# Shaping a minibinder for shikimate kinase

This site on shikimate kinase from Actinomycetota poses a mixed chemical problem. Hydrophobic patches lie among acidic side chains, arginines and loops with exposed backbone, so a binder must cover greasy surface without leaving polar groups unpaired.

The target: MTDTAEQHICLVGLSGSGKSTVGPILAGRLRLGACVDLDMVIEQRLGSSVSEIFADKGEVAFRQCESEALQEALAGPVAVIATGGGVVLDQTNRILLSRQATVVWLRCSVSDLADRLTDADGSRPLLAGDLEFALHRLAEERNALYSSVSDFVIDVDGLDPQAVSEEVIQALS

The starting binder, 69 residues in three helices: PSAEALLSLLLEDIMHAAERIEDVEDVSPADMEALKRMLRRVLDAEGREPSDEQIERIVRRILRALARR

A model of the two together, with the target as the first chain:
């Protein structure tokens, strides 16, 4: 019998790092029943998309729901938990993650995101510089927070979700 | 709130939305309008008055940049 994880496994990282795709694959491979996707839990609970919740109820309300969903998942059966990219912004969440889960950071390139936002022909100046600069700073600040809570880091650039899951399993063993 | 704080909020919201949207070319009307409202709050604070079409193009470019992962 393979050694089954005795703690929750939480995936953190920027949006687009594959948390919602890798999570179910990983849960199946580790025989952990199901992946708990916190954004999905929040959307089902409130009957709205994440973007609608932010726009209609504001960030403070979303972060409250996010923290409640995390606490409930951690109190439940051992599972793979896929988190939203901003879950680490709340200090209480960071403490819970550090103490009650094995945290895996799915790390993707920040410079690639910035490059995608830069118009190759340079003809779109409406939000040029300011938005790109703020994106770089925000992403770097988030990466510092992911680093502060993670037990393992998996660089996901160039890997499909199956390969990412294999890297995670290797790190856990 | 400062322009930097509004930009940080926008990026947070957009990154979350991009993670939920698998086909950024077929974003639901409700999601598109929510994202546009968030971006307008930032641009209003900057004293800018872009057209609805300009706002939507910016939102779509950001979504494509974030969702490509």
């Amino acid at each position: 019998m393979t050694d089954t994880a005795e703690q929750h496994i939480c995936l953190v990282g920027l949006s687009g790092s594959g948390k919602s795709t890798v999570g179910p694959i990983l849960a199946g491979r580790l025989r952990l029943g199901a992946c708990v996707d916190l954004d999905m839990v929040i959307e089902q609970r409130l009957g709205s998309s994440v973007s609608e919740i932010f726009a209609d109820k504001g960030e403070v309300a979303f972060r409250q729901c996010e923290s409640e969903a995390l606490q409930e998942a951690l109190a439940g059966p051992v599972a793979v938990i896929a988190t939203g990219g901003g879950v680490v912004l709340d200090q209480t969440n960071r403490i819970l993650l550090s103490r009650q889960a094995t945290v895996v950071w799915l790390r993707c390139s920040v410079s690639d995101l910035a490059d995608r936002l830069t118009d190759a022909d340079g003809s779109r100046p409406l939000l040029a510089g300011d938005l790109e600069f703020a994106l770089h700073r925000l992403a770097e600040e988030r990466n510092a927070l992911y680093s502060s809570v993670s037990d393992f880091v998996i660089d996901v650039d160039g890997l499909d979700p199956q390969a990412v899951s294999e890297e995670v399993i290797q790190a856990l063993s | 709130p400062s322009a930097e704080a509004l930009l940080s909020l926008l990026l947070e919201d957009i990154m979350h939305a991009a993670e939920r949207i698998e086909d950024v070319e077929d974003v639901s009307p409700a999601d598109m309008e929510a994202l546009k409202r968030m971006l307008r709050r930032v641009l209003d604070a900057e004293g800018r008055e872009p057209s609805d079409e300009q706002i939507e193009r910016i939102v779509r470019r950001i979504l494509r940049a974030l969702a490509r992962r």

All structures and outcomes here come from computation, not experiment. Each step edits the best design so far, called the incumbent, and is compared with it.

## Helix 1 and its neighbours

Q: Binder L9 rests on target E59, and binder L66 on target L113. Say we make L9→T and L66→F. Gain, loss, or no real change in binding?

A: A predicted gain, and both edits are kept. T9 hydrogen-bonds to target E59 and touches F54, while F66 covers target L113 and L117. Better polar matching or broader hydrophobic contact could be responsible.

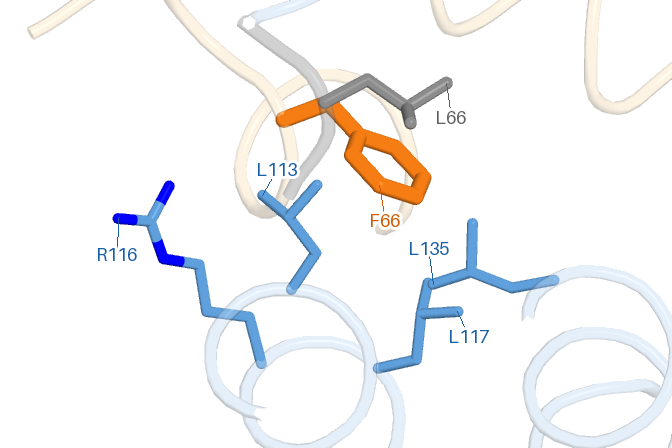
L66→F near target L113, R116, L117 and L135, with the old side chain gray, the new orange and the target blue. In every panel, a dashed line is a polar contact in that particular model; some don't hold up in repeat predictions, and the text doesn't count them.

Q: Binder L6 has no lasting target contact. Is L6→R deleterious to binding?

A: No, it is predicted to help, and it joins the incumbent. R6 has no steady partner either, though binder E12 gains hydrogen bonds to target S15. The benefit may be indirect.

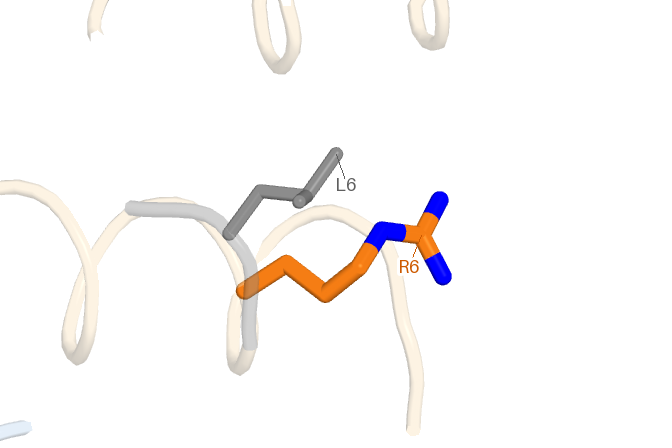
L6→R, with the old binder overlaid on the new pose and no target residue close enough to draw.

Q: Binder A5 grazes target E141, and binder A17 sits against target V50 and S51. With A5→E and A17→P, would the complex be more or less stable?

A: Far less stable, by prediction, with no reliable binding pose. Proline probably disrupts helix 1, although the edits are not separated.

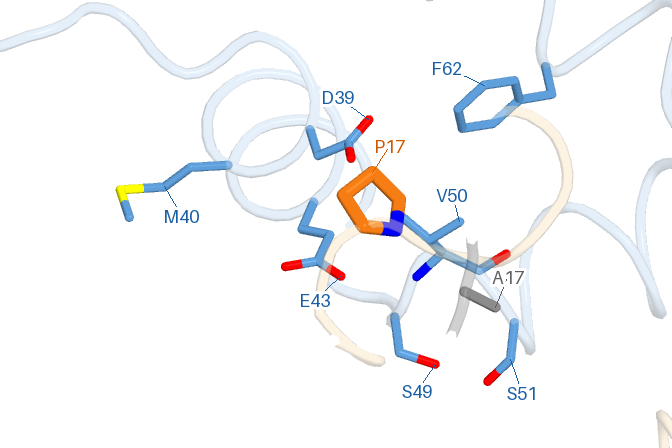
A17→P overlaid on the earlier pose, near target V50 and S51.

## Helix 2 and the charged contacts

Q: Binder R41 lies against target A55 and hydrogen-bonds to its backbone. Is binding better after R41→I, or not?

A: Predicted binding is much worse. I41 makes no steady target contact, probably because its short nonpolar side chain has neither arginine's reach nor its hydrogen-bond donors.

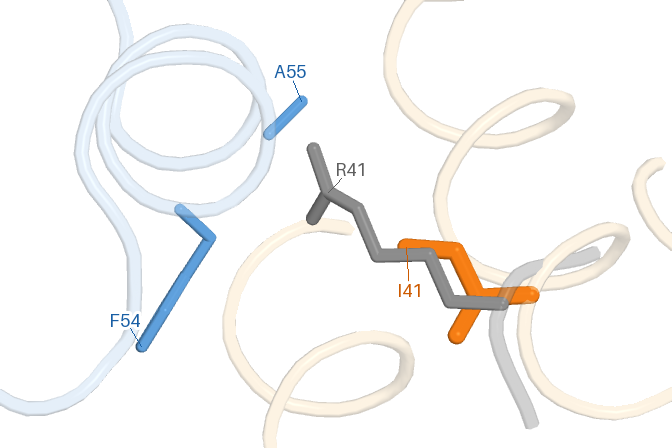
R41→I near target F54 and A55.

Q: Binder R20 forms salt bridges with target D37 and E43, and binder F66 touches target G16, L113 and L117. Do R20→D and F66→Y render the binder less effective?

A: Yes, far less in the model, which cannot place it confidently. Aspartate facing an acidic patch is the likelier cause, but tyrosine's hydroxyl may contribute.

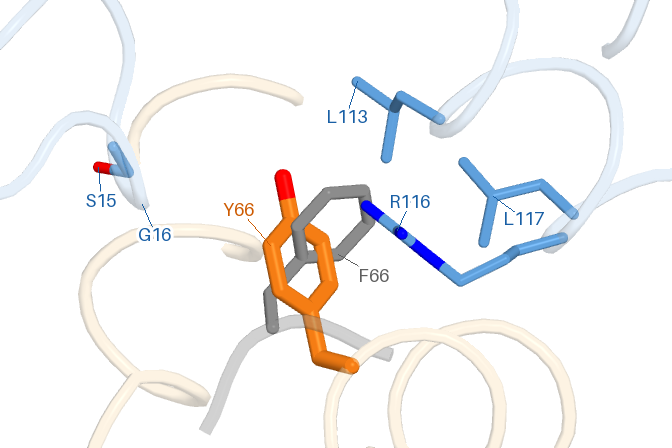
F66→Y near target G16, L113 and L117.

Q: Binder D31 hydrogen-bonds to target S49 and S51, close to the like-charged E52. Binder R48 forms a salt bridge with target D130. Say we make D31→N and R48→Y. Gain, loss, or no real change?

A: A predicted loss. N31 keeps the serine bonds, while Y48 touches target L126 and hydrogen-bonds to D130. Losing the salt bridge may outweigh any relief from repulsion.

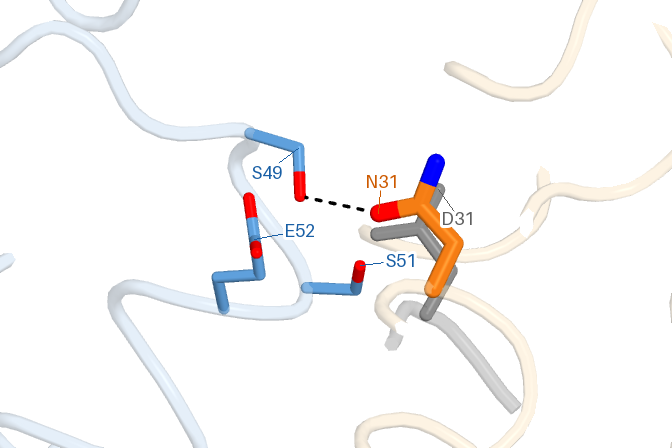
D31→N near target S49, S51 and E52.

Q: Binder M38 lies across target F54 and A55. Is M38→E deleterious to binding?

A: Yes, it is predicted to be. E38 still touches target F54 but loses A55. A carboxylate is costly to strip of water, so it probably suits this nonpolar patch poorly.

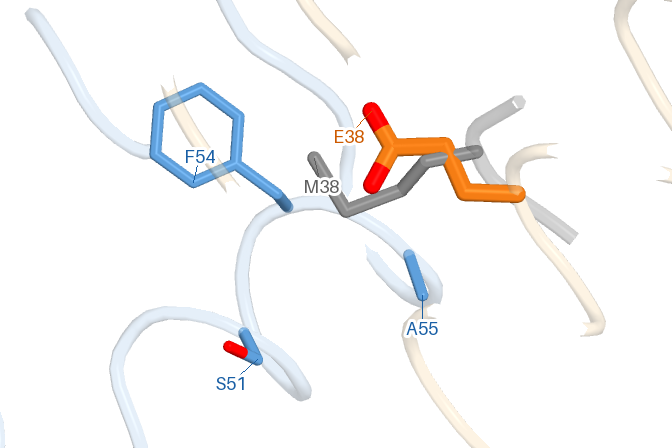
M38→E near target S51, F54 and A55.

Q: Binder E19 touches target S15 and hydrogen-bonds to the G16 backbone. Binder R61 pairs with target D119 and contacts L117 and P125. With E19→Y and R61→E, would the complex be more or less stable?

A: Much less stable, as computed, and no trustworthy pose emerges. E61 may repel target D119, and bulky Y19 may crowd the target's S15 loop.

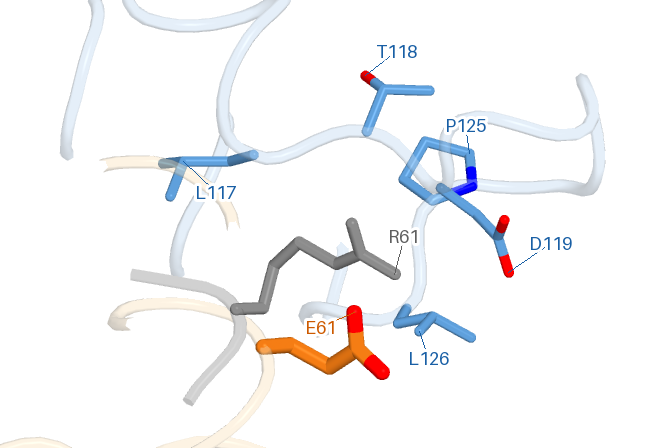
R61→E near target L117, D119 and P125.

Q: Binder T9 now only brushes target E59 and R142, and binder I58 rests on target L127. Is binding better after T9→H and I58→K, or not?

A: Predicted binding is about unchanged, so the incumbent stays. H9 touches target E59, and K58 hydrogen-bonds to the target's L126 backbone. Binder R48 loses its salt bridge, perhaps cancelling these gains.

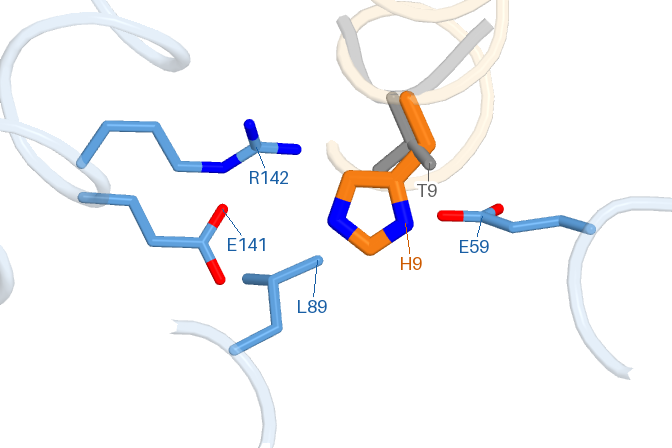
T9→H near target E59, L89, E141 and R142.

## Around the target's D39

Q: Binder R20 bridges target D37 and E43, and binder D31 bonds to target S49 and S51. Do R20→K and D31→Y make the binder less effective?

A: Yes, much less, by prediction. K20 keeps target D37 and hydrogen-bonds to S20 but loses E43. Y31 touches target S49 and S51 without hydrogen-bonding. Either loss could matter; lysine may be unable to span two carboxylates as arginine does.

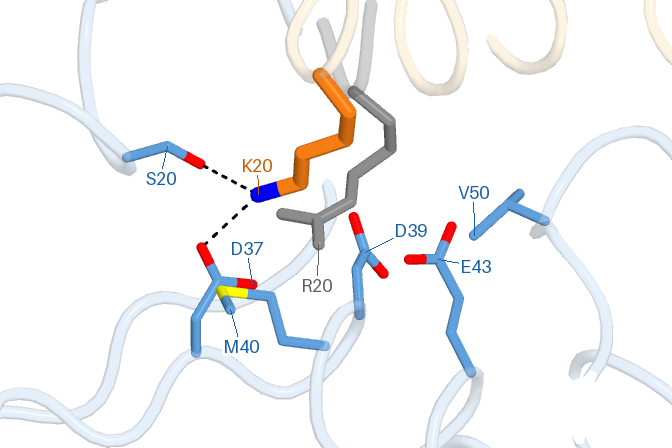
R20→K near target S20, D37, D39 and E43.

Q: Binder H16 hydrogen-bonds to target D39, nestles against F54, F62 and G84, and bonds through its own backbone to target S15. Say we make H16→R. Gain, loss, or no real change?

A: A large predicted loss, despite new salt bridges to target D39 and E66. R16 loses target F54 and approaches the positive R63, suggesting that its length and charge fit this pocket badly.

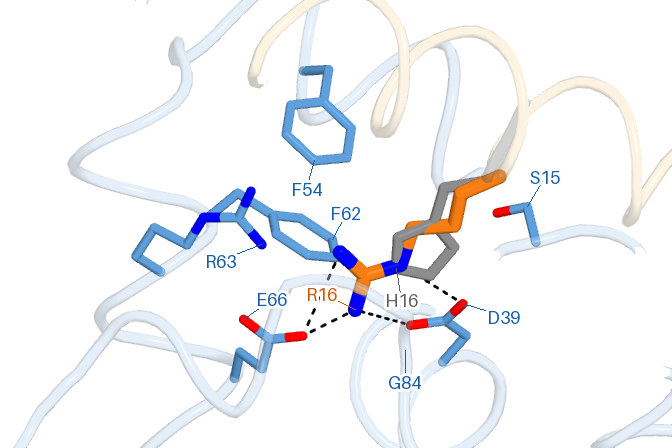
H16→R near target D39, F62, R63 and E66.

Q: Binder H16 occupies that pocket between target D39, F54 and F62. Is H16→A deleterious?

A: Yes, severely so in the model. A16 retains only the backbone bond to target S15. A methyl group probably leaves the pocket empty and target D39 without its partner.

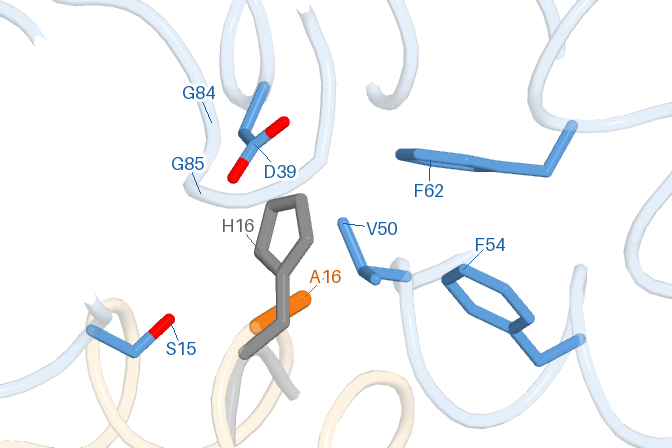
H16→A near target S15, D39, F54 and F62.

Q: Binder S2 skims target R137, and binder R20 pairs with target D37 and E43. With S2→Q and R20→Y, would the complex be more or less stable?

A: It is predicted to be far less stable. Q2 has no steady contact, while Y20 hydrogen-bonds to target D37 and D39 and touches M40. Neutral hydrogen bonds seem a poor substitute for salt bridges here, though neither edit is tested alone.

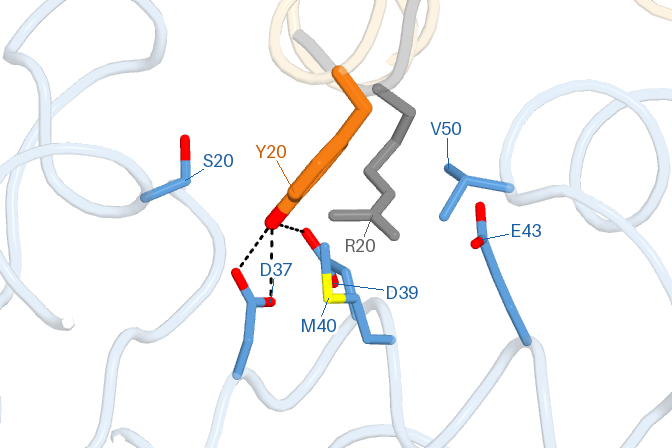
R20→Y near target D37, D39, M40 and E43.

## Along the target's loops

Q: Binder R41 bonds to the target's A55 backbone, and binder R61 pairs with target D119. Is binding better after R41→I and R61→K, or not?

A: Computed binding is far worse. I41 again lacks a partner, and K61 only grazes target L117 and P125. Since R41→I alone gives a large loss, lysine's share is unclear.

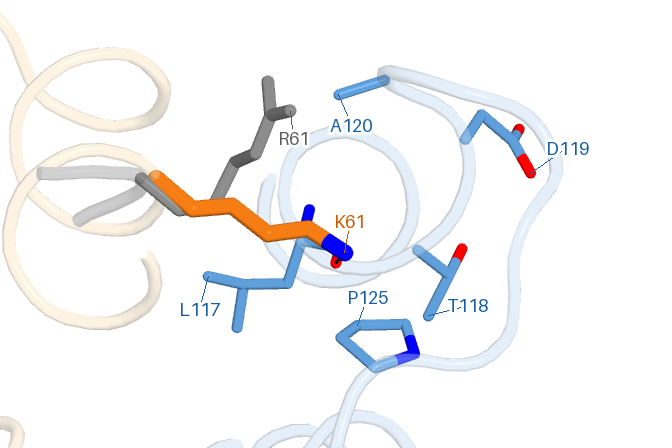
R61→K near target L117, D119 and P125.

Q: Binder H16 contacts target loop residues S15 and G84, as well as D39, F54 and F62. Does H16→S render the binder less effective?

A: Yes, the predicted drop is large. S16 hydrogen-bonds to target S15 but loses the other contacts. Taken with the alanine and arginine variants, this suggests that the pocket needs histidine's size and shape along with its polarity.

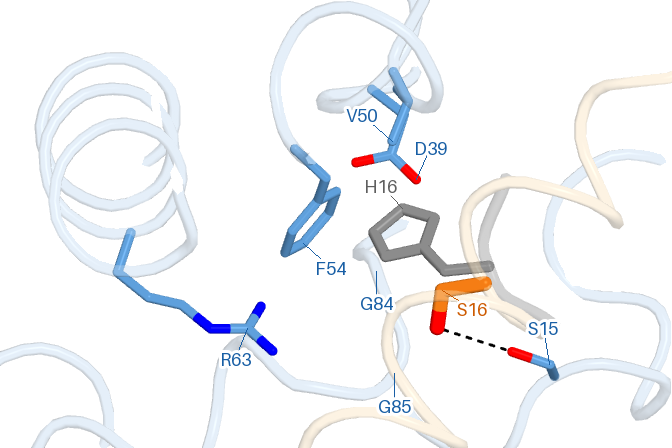
H16→S near target S15, D39, F54 and G84.

Q: Binder A45 has no steady target contact, and binder R68 just brushes target S20 and T21. Say we make A45→I and R68→P. Gain, loss, or no real change?

A: A large predicted gain, and both edits are kept. Their own contacts do not explain it: I45 has no steady partner, and P68 only grazes target T21. Binder L7 and V42 gain contact with target L131, so the binder may seat differently.

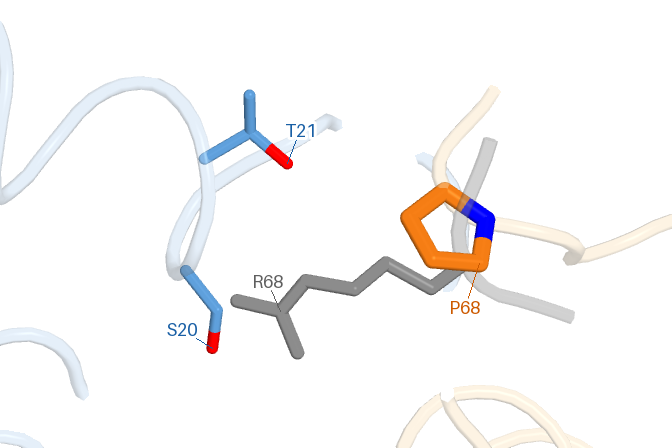
R68→P near target S20 and T21.

Q: Binder R61 touches target L117 and pairs with D119, while binder P68 skims target T21. With R61→P and P68→A, would the complex be more or less stable?

A: Far less stable in the model. Neither new residue holds a target contact. P61 gives up the salt bridge and probably distorts helix 3, though removing P68 may also cost something.

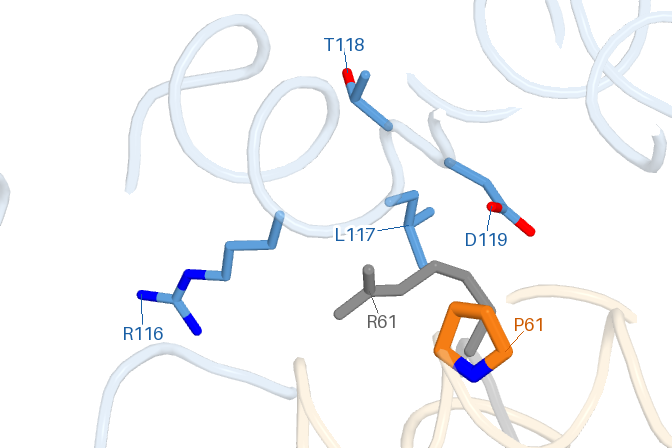
R61→P near target R116, L117, T118 and D119.

## The whole interface

The best design carries L6→R, L9→T, A45→I, L66→F and R68→P. It has a confidently modelled interface and is predicted to bind far better than the start.

Its sequence: PSAEARLSTLLEDIMHAAERIEDVEDVSPADMEALKRMLRRVLDIEGREPSDEQIERIVRRILRAFAPR

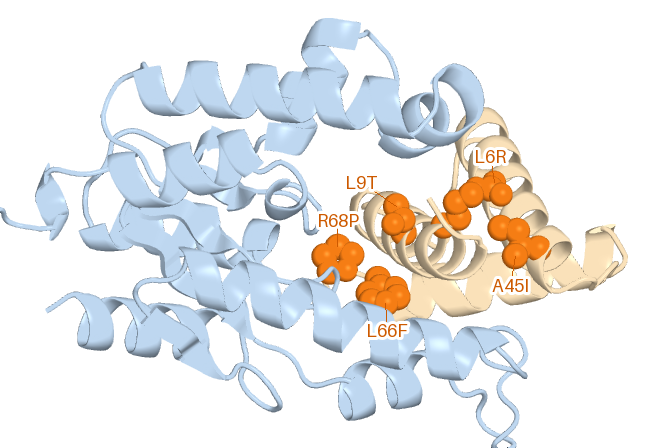
The final complex, with the target pale blue, the binder pale orange and side chains that differ from the start as orange spheres.

The predictions favor histidine at binder position 16, against target D39 and F62, methionine at 38 on target F54 and A55, and arginine at 41 reaching the target's A55 backbone. Single edits support each of these.

With less certainty, paired edits favor arginine at binder position 20 for target D37 and E43, and at 61 for target D119. They also favor a small polar residue at 9 together with phenylalanine at 66, and isoleucine at 45 together with proline at 68. That last pair, like binder R6, shows that positions with little direct contact can matter.

The predictions argue against prolines within the binder's helices, carboxylates facing acidic or nonpolar patches, and giving up a well-fitted side chain merely to add salt bridges.